The binder covered a surface of a leucine-rich repeat domain-containing protein from Bacteroides, made up of an exposed strand and the loops around it. Both the structures and the effects on binding were computed, and none was measured.

Target sequence: MTGCKYQNCSGLTSIVIGNGIKRLPTYVFGGCTSLSSIIIPANVETIETKAFKDCSALKEIHVKNPLPPTVYDAFSTYSHVVLYVPIGSKEAYQNHSIWGKFSTIIEE

Starting binder: PERTLSARDLVRIYERLLRRGRIKGDMEMVLNPDGTITLRFTSDASIEDFRRFFAAKSPEELRAILEEA

Predicted structure:
Amino acid sequence: MTGCKYQNCSGLTSIVIGNGIKRLPTYVFGGCTSLSSIIIPANVETIETKAFKDCSALKEIHVKNPLPPTVYDAFSTYSHVVLYVPIGSKEAYQNHSIWGKFSTIIEE
Amino acid sequence: PERTLSARDLVRIYERLLRRGRIKGDMEMVLNPDGTITLRFTSDASIEDFRRFFAAKSPEELRAILEEA
């Protein structure tokens, strides 16, 4: 897979995902190298393959669904990113095969 | 030869696609005063338009949109 073909959104620093969105499609935010933070609203149920590939500046992900969304191989790194999850949901995210790869999971 | 598209290039592509009716106005791309971009999606259709016209395209394909008559 050649994620480099779908990047070049270097000026893109802010993405607002509306509450009506249920799915983040394959590669949709691939190469957003200036995106530092994103809010994934509660209605997002699926995050497709490499949706956040090469989001190398990403430091915070705020997921609003208390139940972990279905996620495929969507992220390039897990060790530099703080995953913020709803109060009471930390164990569900920690036990998830992909969401649990984030080294820092904090309830908010 | 550019390896990346500038923020202005992305906004120009968005404006051209909107003007030509290729995307609807339920995706909003705004050039901020500091030269960065805020991208806002209100529907699954709008995020799919972004994927289709921006995320799924190579830099060469995106530049071709700027050069269309």
């Amino acid at each position: 897979m050649t994620g480099c073909k779908y990047q070049n959104c270097s000026g893109l620093t802010s993405i607002v995902i509306g509450n009506g969105i249920k799915r983040l499609p394959t590669y949709v935010f691939g190469g957003c190298t200036s995106l530092s933070s994103i809010i994934i609203p509660a209605n997002v149920e699926t995050i497709e393959t490499k949706a956040f590939k090469d989001c190398s500046a990403l430091k915070e992900i705020h997921v609003k669904n208390p139940l972990p969304p279905t996620v495929y191989d969507a992220f390039s790194t897990y060790s530099h990113v703080v995953l913020y999850v709803p109060i009471g949901s930390k164990e569900a995210y920690q036990n998830h095969s992909i969401w649990g790869k984030f080294s820092t999971i904090i309830e908010e | 030869p550019e390896r990346t598209l500038s923020a202005r290039d992305l906004v120009r592509i968005y404006e051209r696609l909107l003007r030509r009716g290729r995307i609807k106005g339920d995706m909003e791309m705004v050039l901020n005063p500091d030269g960065t971009i805020t991208l806002r999606f209100t529907s699954d259709a709008s995020i799919e338009d972004f994927r289709r016209f921006f995320a799924a395209k190579s830099p060469e394909e995106l530049r071709a949109i700027l050069e269309e008559a």

The binder's second strand, including I37, L39 and F41, paired backbone to backbone with the target between G11 and G18. Its second helix laid I47, F50, R51 and A55 over a hydrophobic patch formed by target I21, P25, V28 and F29. Each mutation was made on the template, the best design up to that point, beginning with this one.

## Design 1: N32R

N32R was predicted to be neutral, and the template was kept. On the binder's first strand, asparagine had only grazed target T13, whereas arginine hydrogen-bonded to it. An exposed bond like this probably gains little over bonding to water.

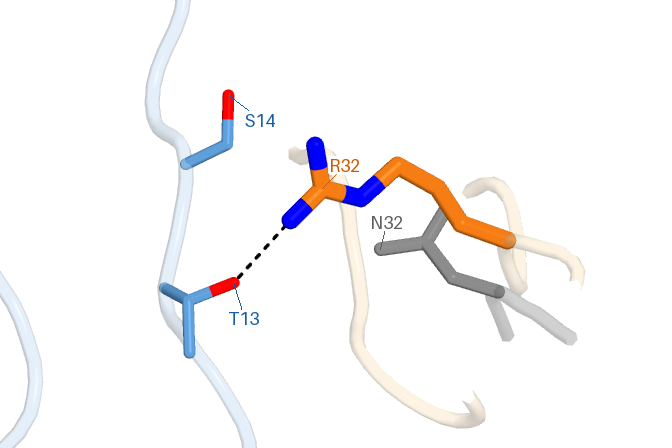
N32R near target T13 and S14, with the old side chain gray, the new one orange and target residues blue. Here and below, any dashes link polar atoms that lie close in one sampled model; only those that persist from model to model count as bonds in the text.

## Design 2: A55G

The calculation disfavored A55G. Alanine, in the second helix, had rested against target V28. Glycine gave that up for a backbone hydrogen bond to target Y6, while binder I37 lost its bond to target T13 and binder T38 its contact with target S14. The methyl group may have helped both to cover V28 and to steady the helix.

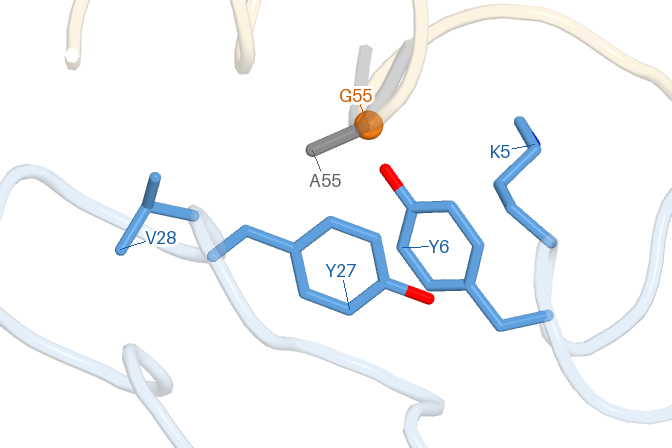
A55G with target K5, Y6, Y27 and V28.

## Design 3: S43I

S43I brought a large predicted loss. Serine, in the loop after the pairing strand, had only brushed target I21. The variant could not be placed reliably on the target, so its contacts offered no explanation. A bulky, branched residue may have fitted this turn poorly.

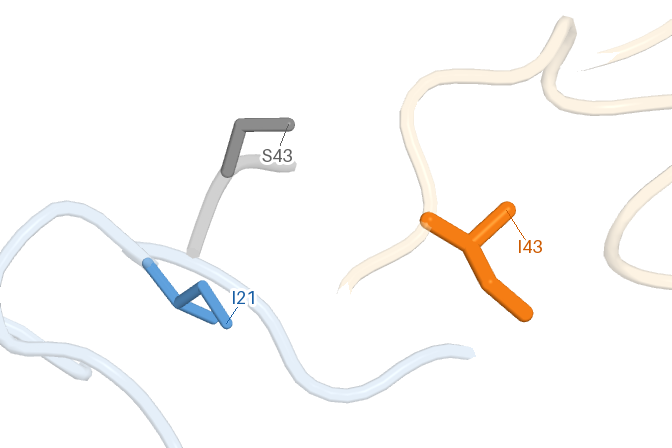
S43I laid onto the earlier design's pose, beside target I21.

## Design 4: F50M

F50M was predicted to be harmful. Methionine met target V28 and F29 from the second helix, as phenylalanine had, but its neighbors shifted. Binder I47 traded target F29 for V28, A55 left V28, and F54 reached target C4. A rigid ring presumably filled this space better than a flexible chain.

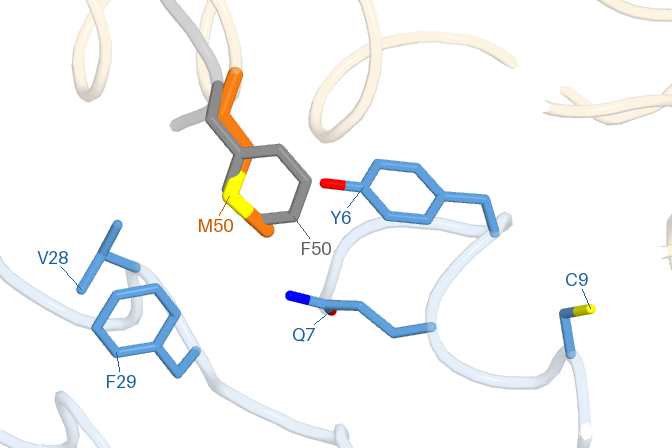
F50M with target Y6, Q7, C9, V28 and F29.

## Design 5: L39H

For L39H, the result was a predicted loss. Histidine preserved this strand position's contact with target L12 and its backbone bonds to target S14 and V16. However, binder I37 lost its hold on target L12 and T13, even as F50 gained target Y6. A polar ring seemed ill suited to this hydrophobic spot.

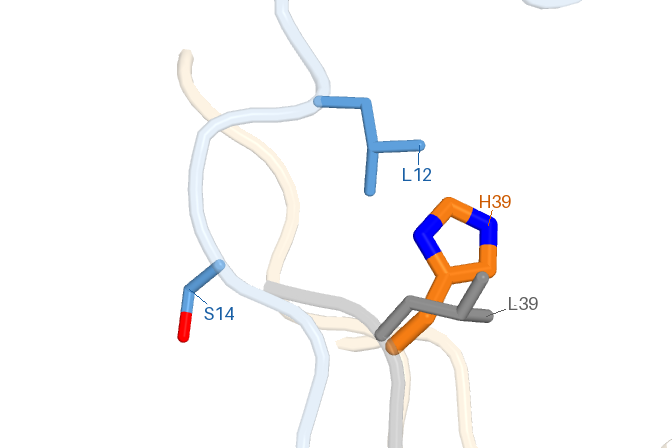
L39H beside target L12 and S14.

## Design 6: F41Y

F41Y was strongly disfavored by the calculation. Phenylalanine had nestled against target I15 and F29 at the end of the pairing strand, its backbone bonded to target V16 and G18. With tyrosine, no trustworthy complex emerged. The added hydroxyl may have found neither room nor a partner among those nonpolar side chains.

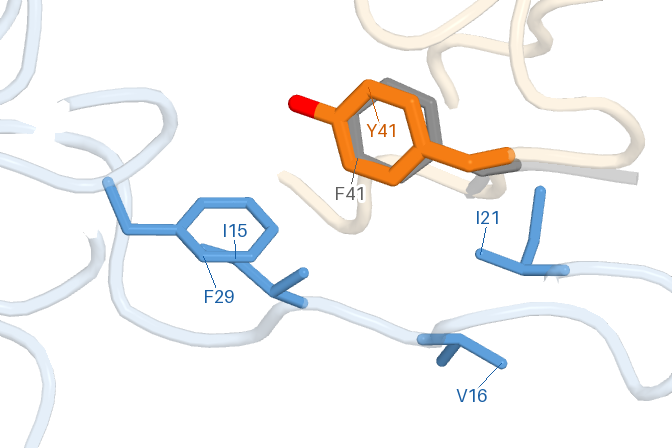
F41Y with target I15, V16, I21 and F29.

## Design 7: R51Y

R51Y was predicted to be harmless, though no improvement on the template. Arginine had lain across target P25 and V28 from the second helix, and tyrosine retained only V28. Either side chain apparently supplied enough nonpolar surface, and the positive charge seemed dispensable.

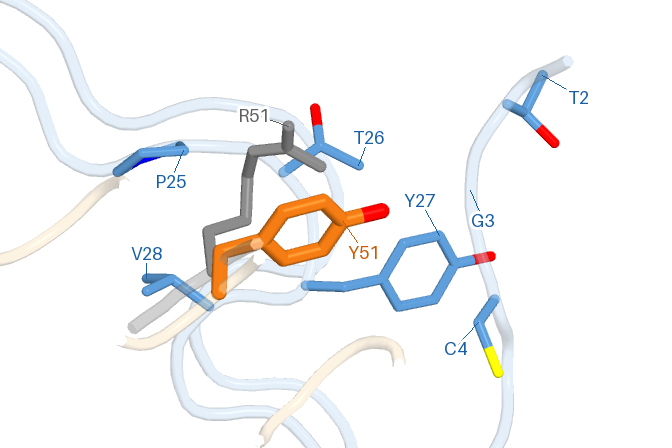
R51Y with target residues including P25, T26, Y27 and V28.

## Design 8: E48K

The calculation was indifferent to E48K. Glutamate, on the second helix, had skimmed target R23 and P25, and lysine skimmed only P25. Since reversing the charge made no real difference, any attraction to R23 was probably unimportant.

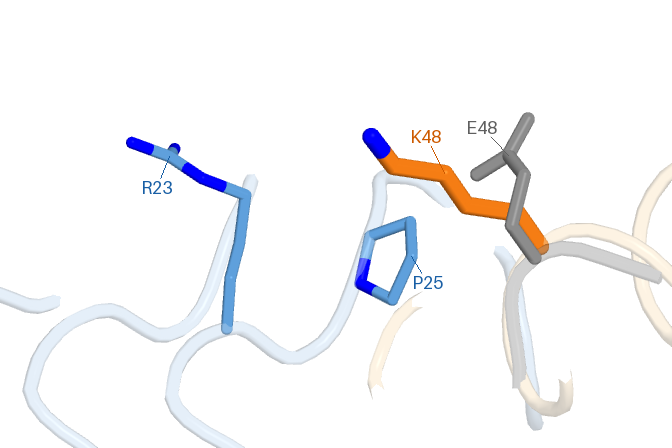
E48K near target R23 and P25.

## Design 9: E48A

E48A gave neither a predicted gain nor a loss, and the template stayed. Alanine made no lasting contact with the target. Binder R51 gained a hydrogen bond to the backbone of target T26, I47 moved from target F29 to V28, and A55 left V28. Like lysine, alanine suggested that position 48 contributed little.

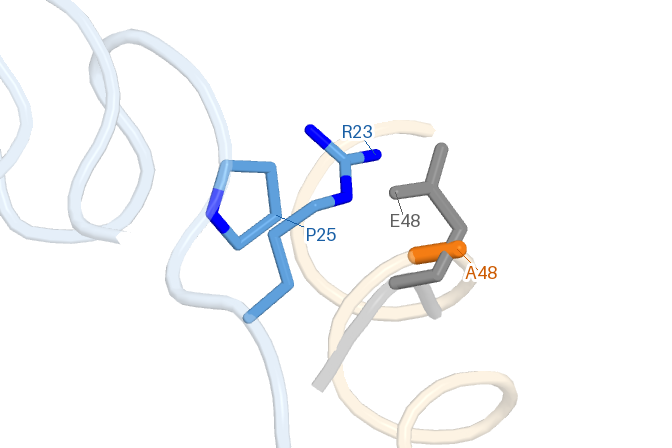
E48A near target R23 and P25.

## Design 10: I47S

I47S was predicted to be highly deleterious. Isoleucine had reached from the second helix to target I21, P25 and F29, and the serine variant had no dependable placement. A small polar group probably could not cover that hydrophobic patch.

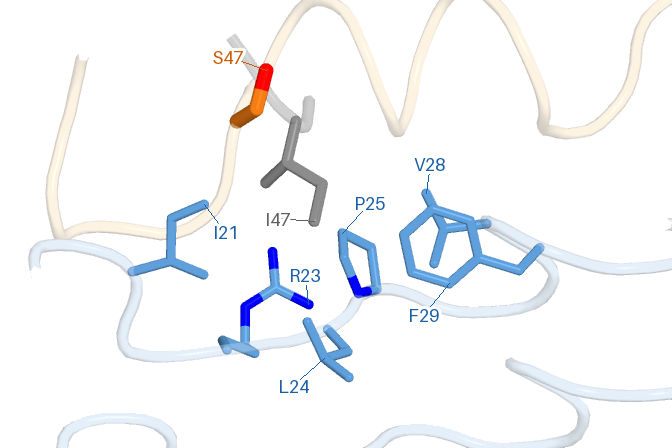
I47S laid onto the earlier design's pose, with target residues including I21, P25 and F29.

## Design 11: L5W

A predicted loss followed L5W. Leucine, in the binder's opening loop, had made no persistent target contact. Tryptophan leaned on target N8, and binder A56 picked up target Y27. These added contacts did not explain the outcome.

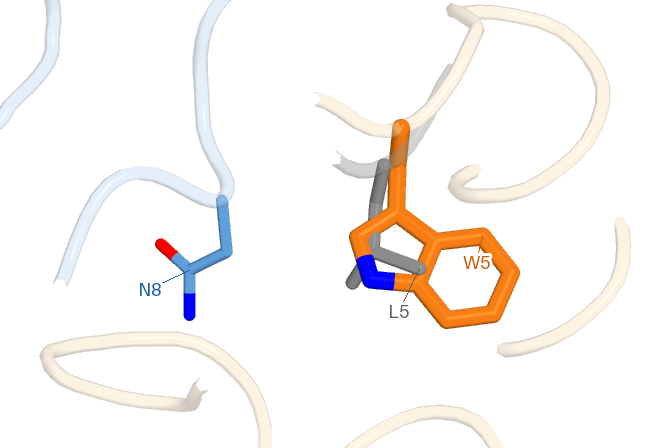
L5W beside target N8.

## Design 12: L5G

L5G was disfavored by the calculation. Glycine, like leucine, stayed clear of the target, although binder L62 now met target N8. With both a larger and a smaller residue faring worse, leucine may have helped organize the binder's own loop.

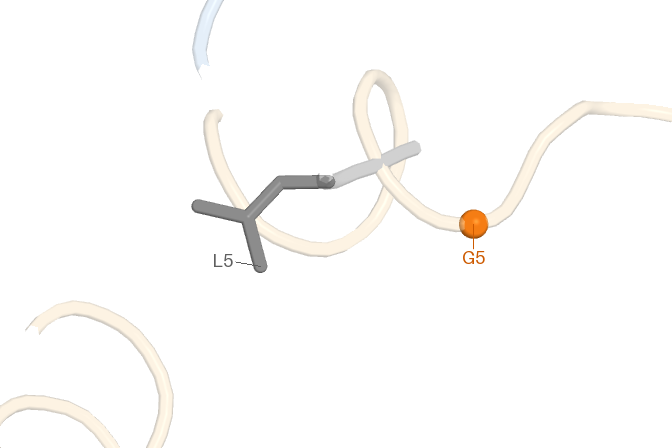
L5G, with the old binder laid onto the new pose and no target residue close enough to draw.

## Design 13: L39V

L39V was predicted to be beneficial and became the template. Valine kept leucine's contact with target L12 and the backbone bonds to target S14 and V16. Elsewhere, binder I37 settled against target G11, and A56 against target Y27. Valine is compact, nonpolar and well suited to strands, which could explain why it helped where histidine had not.

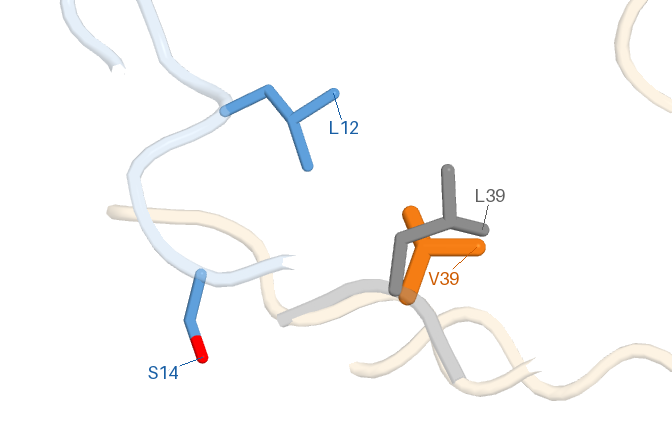
L39V beside target L12 and S14.

## Design 14: I47A

On the new template, I47A produced a large predicted loss. Of isoleucine's partners, target I21, P25 and F29, alanine kept only P25. Binder R51 also lost target P25, A55 lost target V28, and I37 lost target G11. Together with serine, this suggested that being nonpolar was not enough, and that the helix needed bulk here.

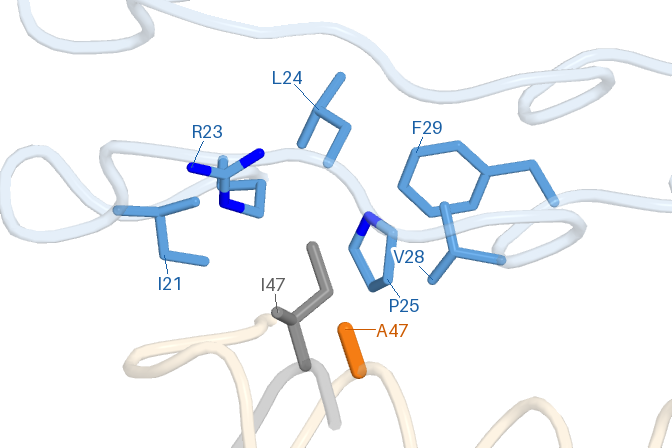
I47A with target residues including I21, P25 and F29.

## Design 15: I37A

I37A yielded a large predicted gain and joined L39V in the template. Isoleucine, on the pairing strand, had pressed against target G11 and L12. Alanine shed those contacts and the backbone bond to target S14, keeping the bonds to target G11 and T13. Binder I47 also lost target F29, and A56 lost target Y27.

In exchange, binder L5, A7 and L10 came against target N8, G11 and C9, respectively. Removing bulk may have let the binder's opening loop and first helix close in on this target loop.

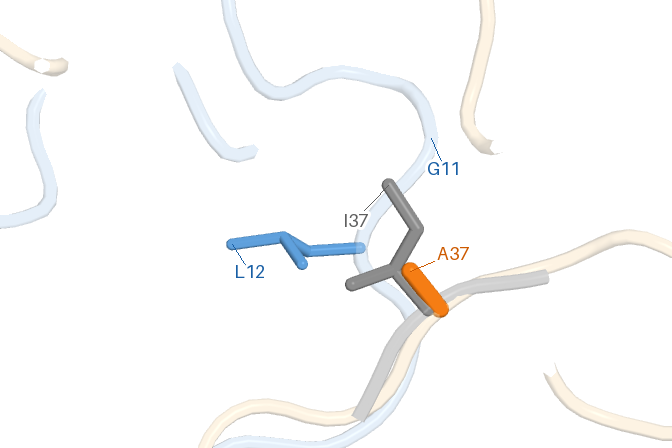
I37A beside target G11 and L12.

## Design 16: A56G

A56G was predicted to be deleterious and was not kept. Alanine, in the loop after the second helix, had grazed target Y6, and glycine also grazed target N8 and Y27. Binder A55 gained target Y27, but L5 lost target N8, and L10 lost target C9 and L12. Extra flexibility may have unsettled the fit along that loop.

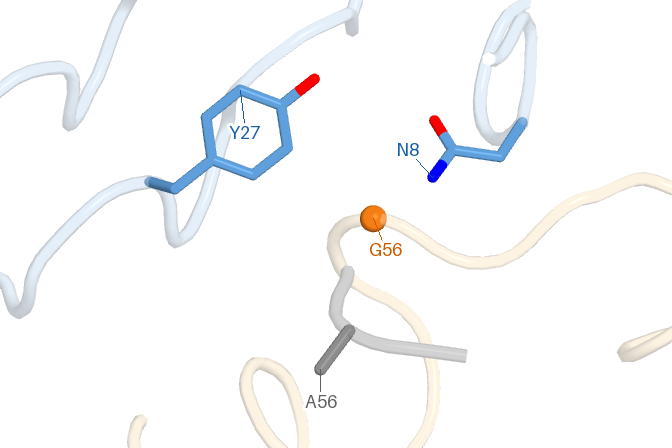
A56G near target N8 and Y27.

## The resulting binder

The best design overall was I37A/L39V, strongly favored over the start and with a confidently predicted interface.

Final binder: PERTLSARDLVRIYERLLRRGRIKGDMEMVLNPDGTATVRFTSDASIEDFRRFFAAKSPEELRAILEEA

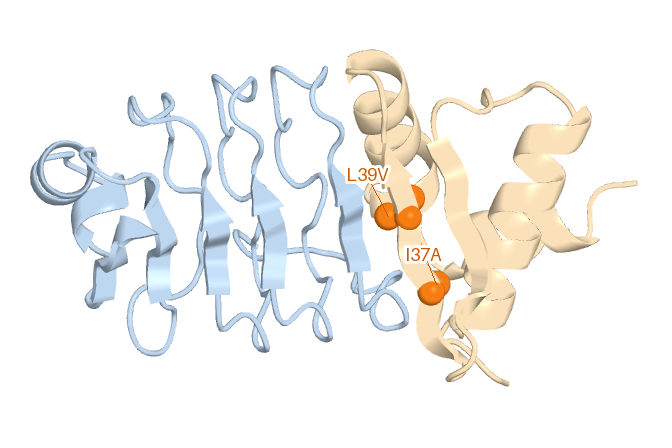
The whole final complex, with the target pale blue, the binder pale orange and the side chains that differ from the start as orange spheres.

## What this target wants

The predictions favored a binder strand paired with the target from G11 to G18, carrying compact nonpolar side chains near target L12: alanine at 37 and valine at 39. Binder position 41 did best with phenylalanine against target I15 and F29.

On the second helix, they favored a bulky hydrophobic residue at 47 against target I21 and P25, an aromatic ring at 50 over target V28 and F29, and alanine at 55 on V28. Binder L5, A7 and L10 extended the interface along target N8 to L12, while positions 32, 48 and 51 tolerated the changes tried.

The calculations argued against histidine at 39, tyrosine at 41, isoleucine at 43, small residues at 47, methionine at 50, tryptophan at 5, and glycine at 5, 55 or 56. Overall, they favored trimming side chains near target L12 while keeping the bulk that covered the hydrophobic patch from target I21 to F29.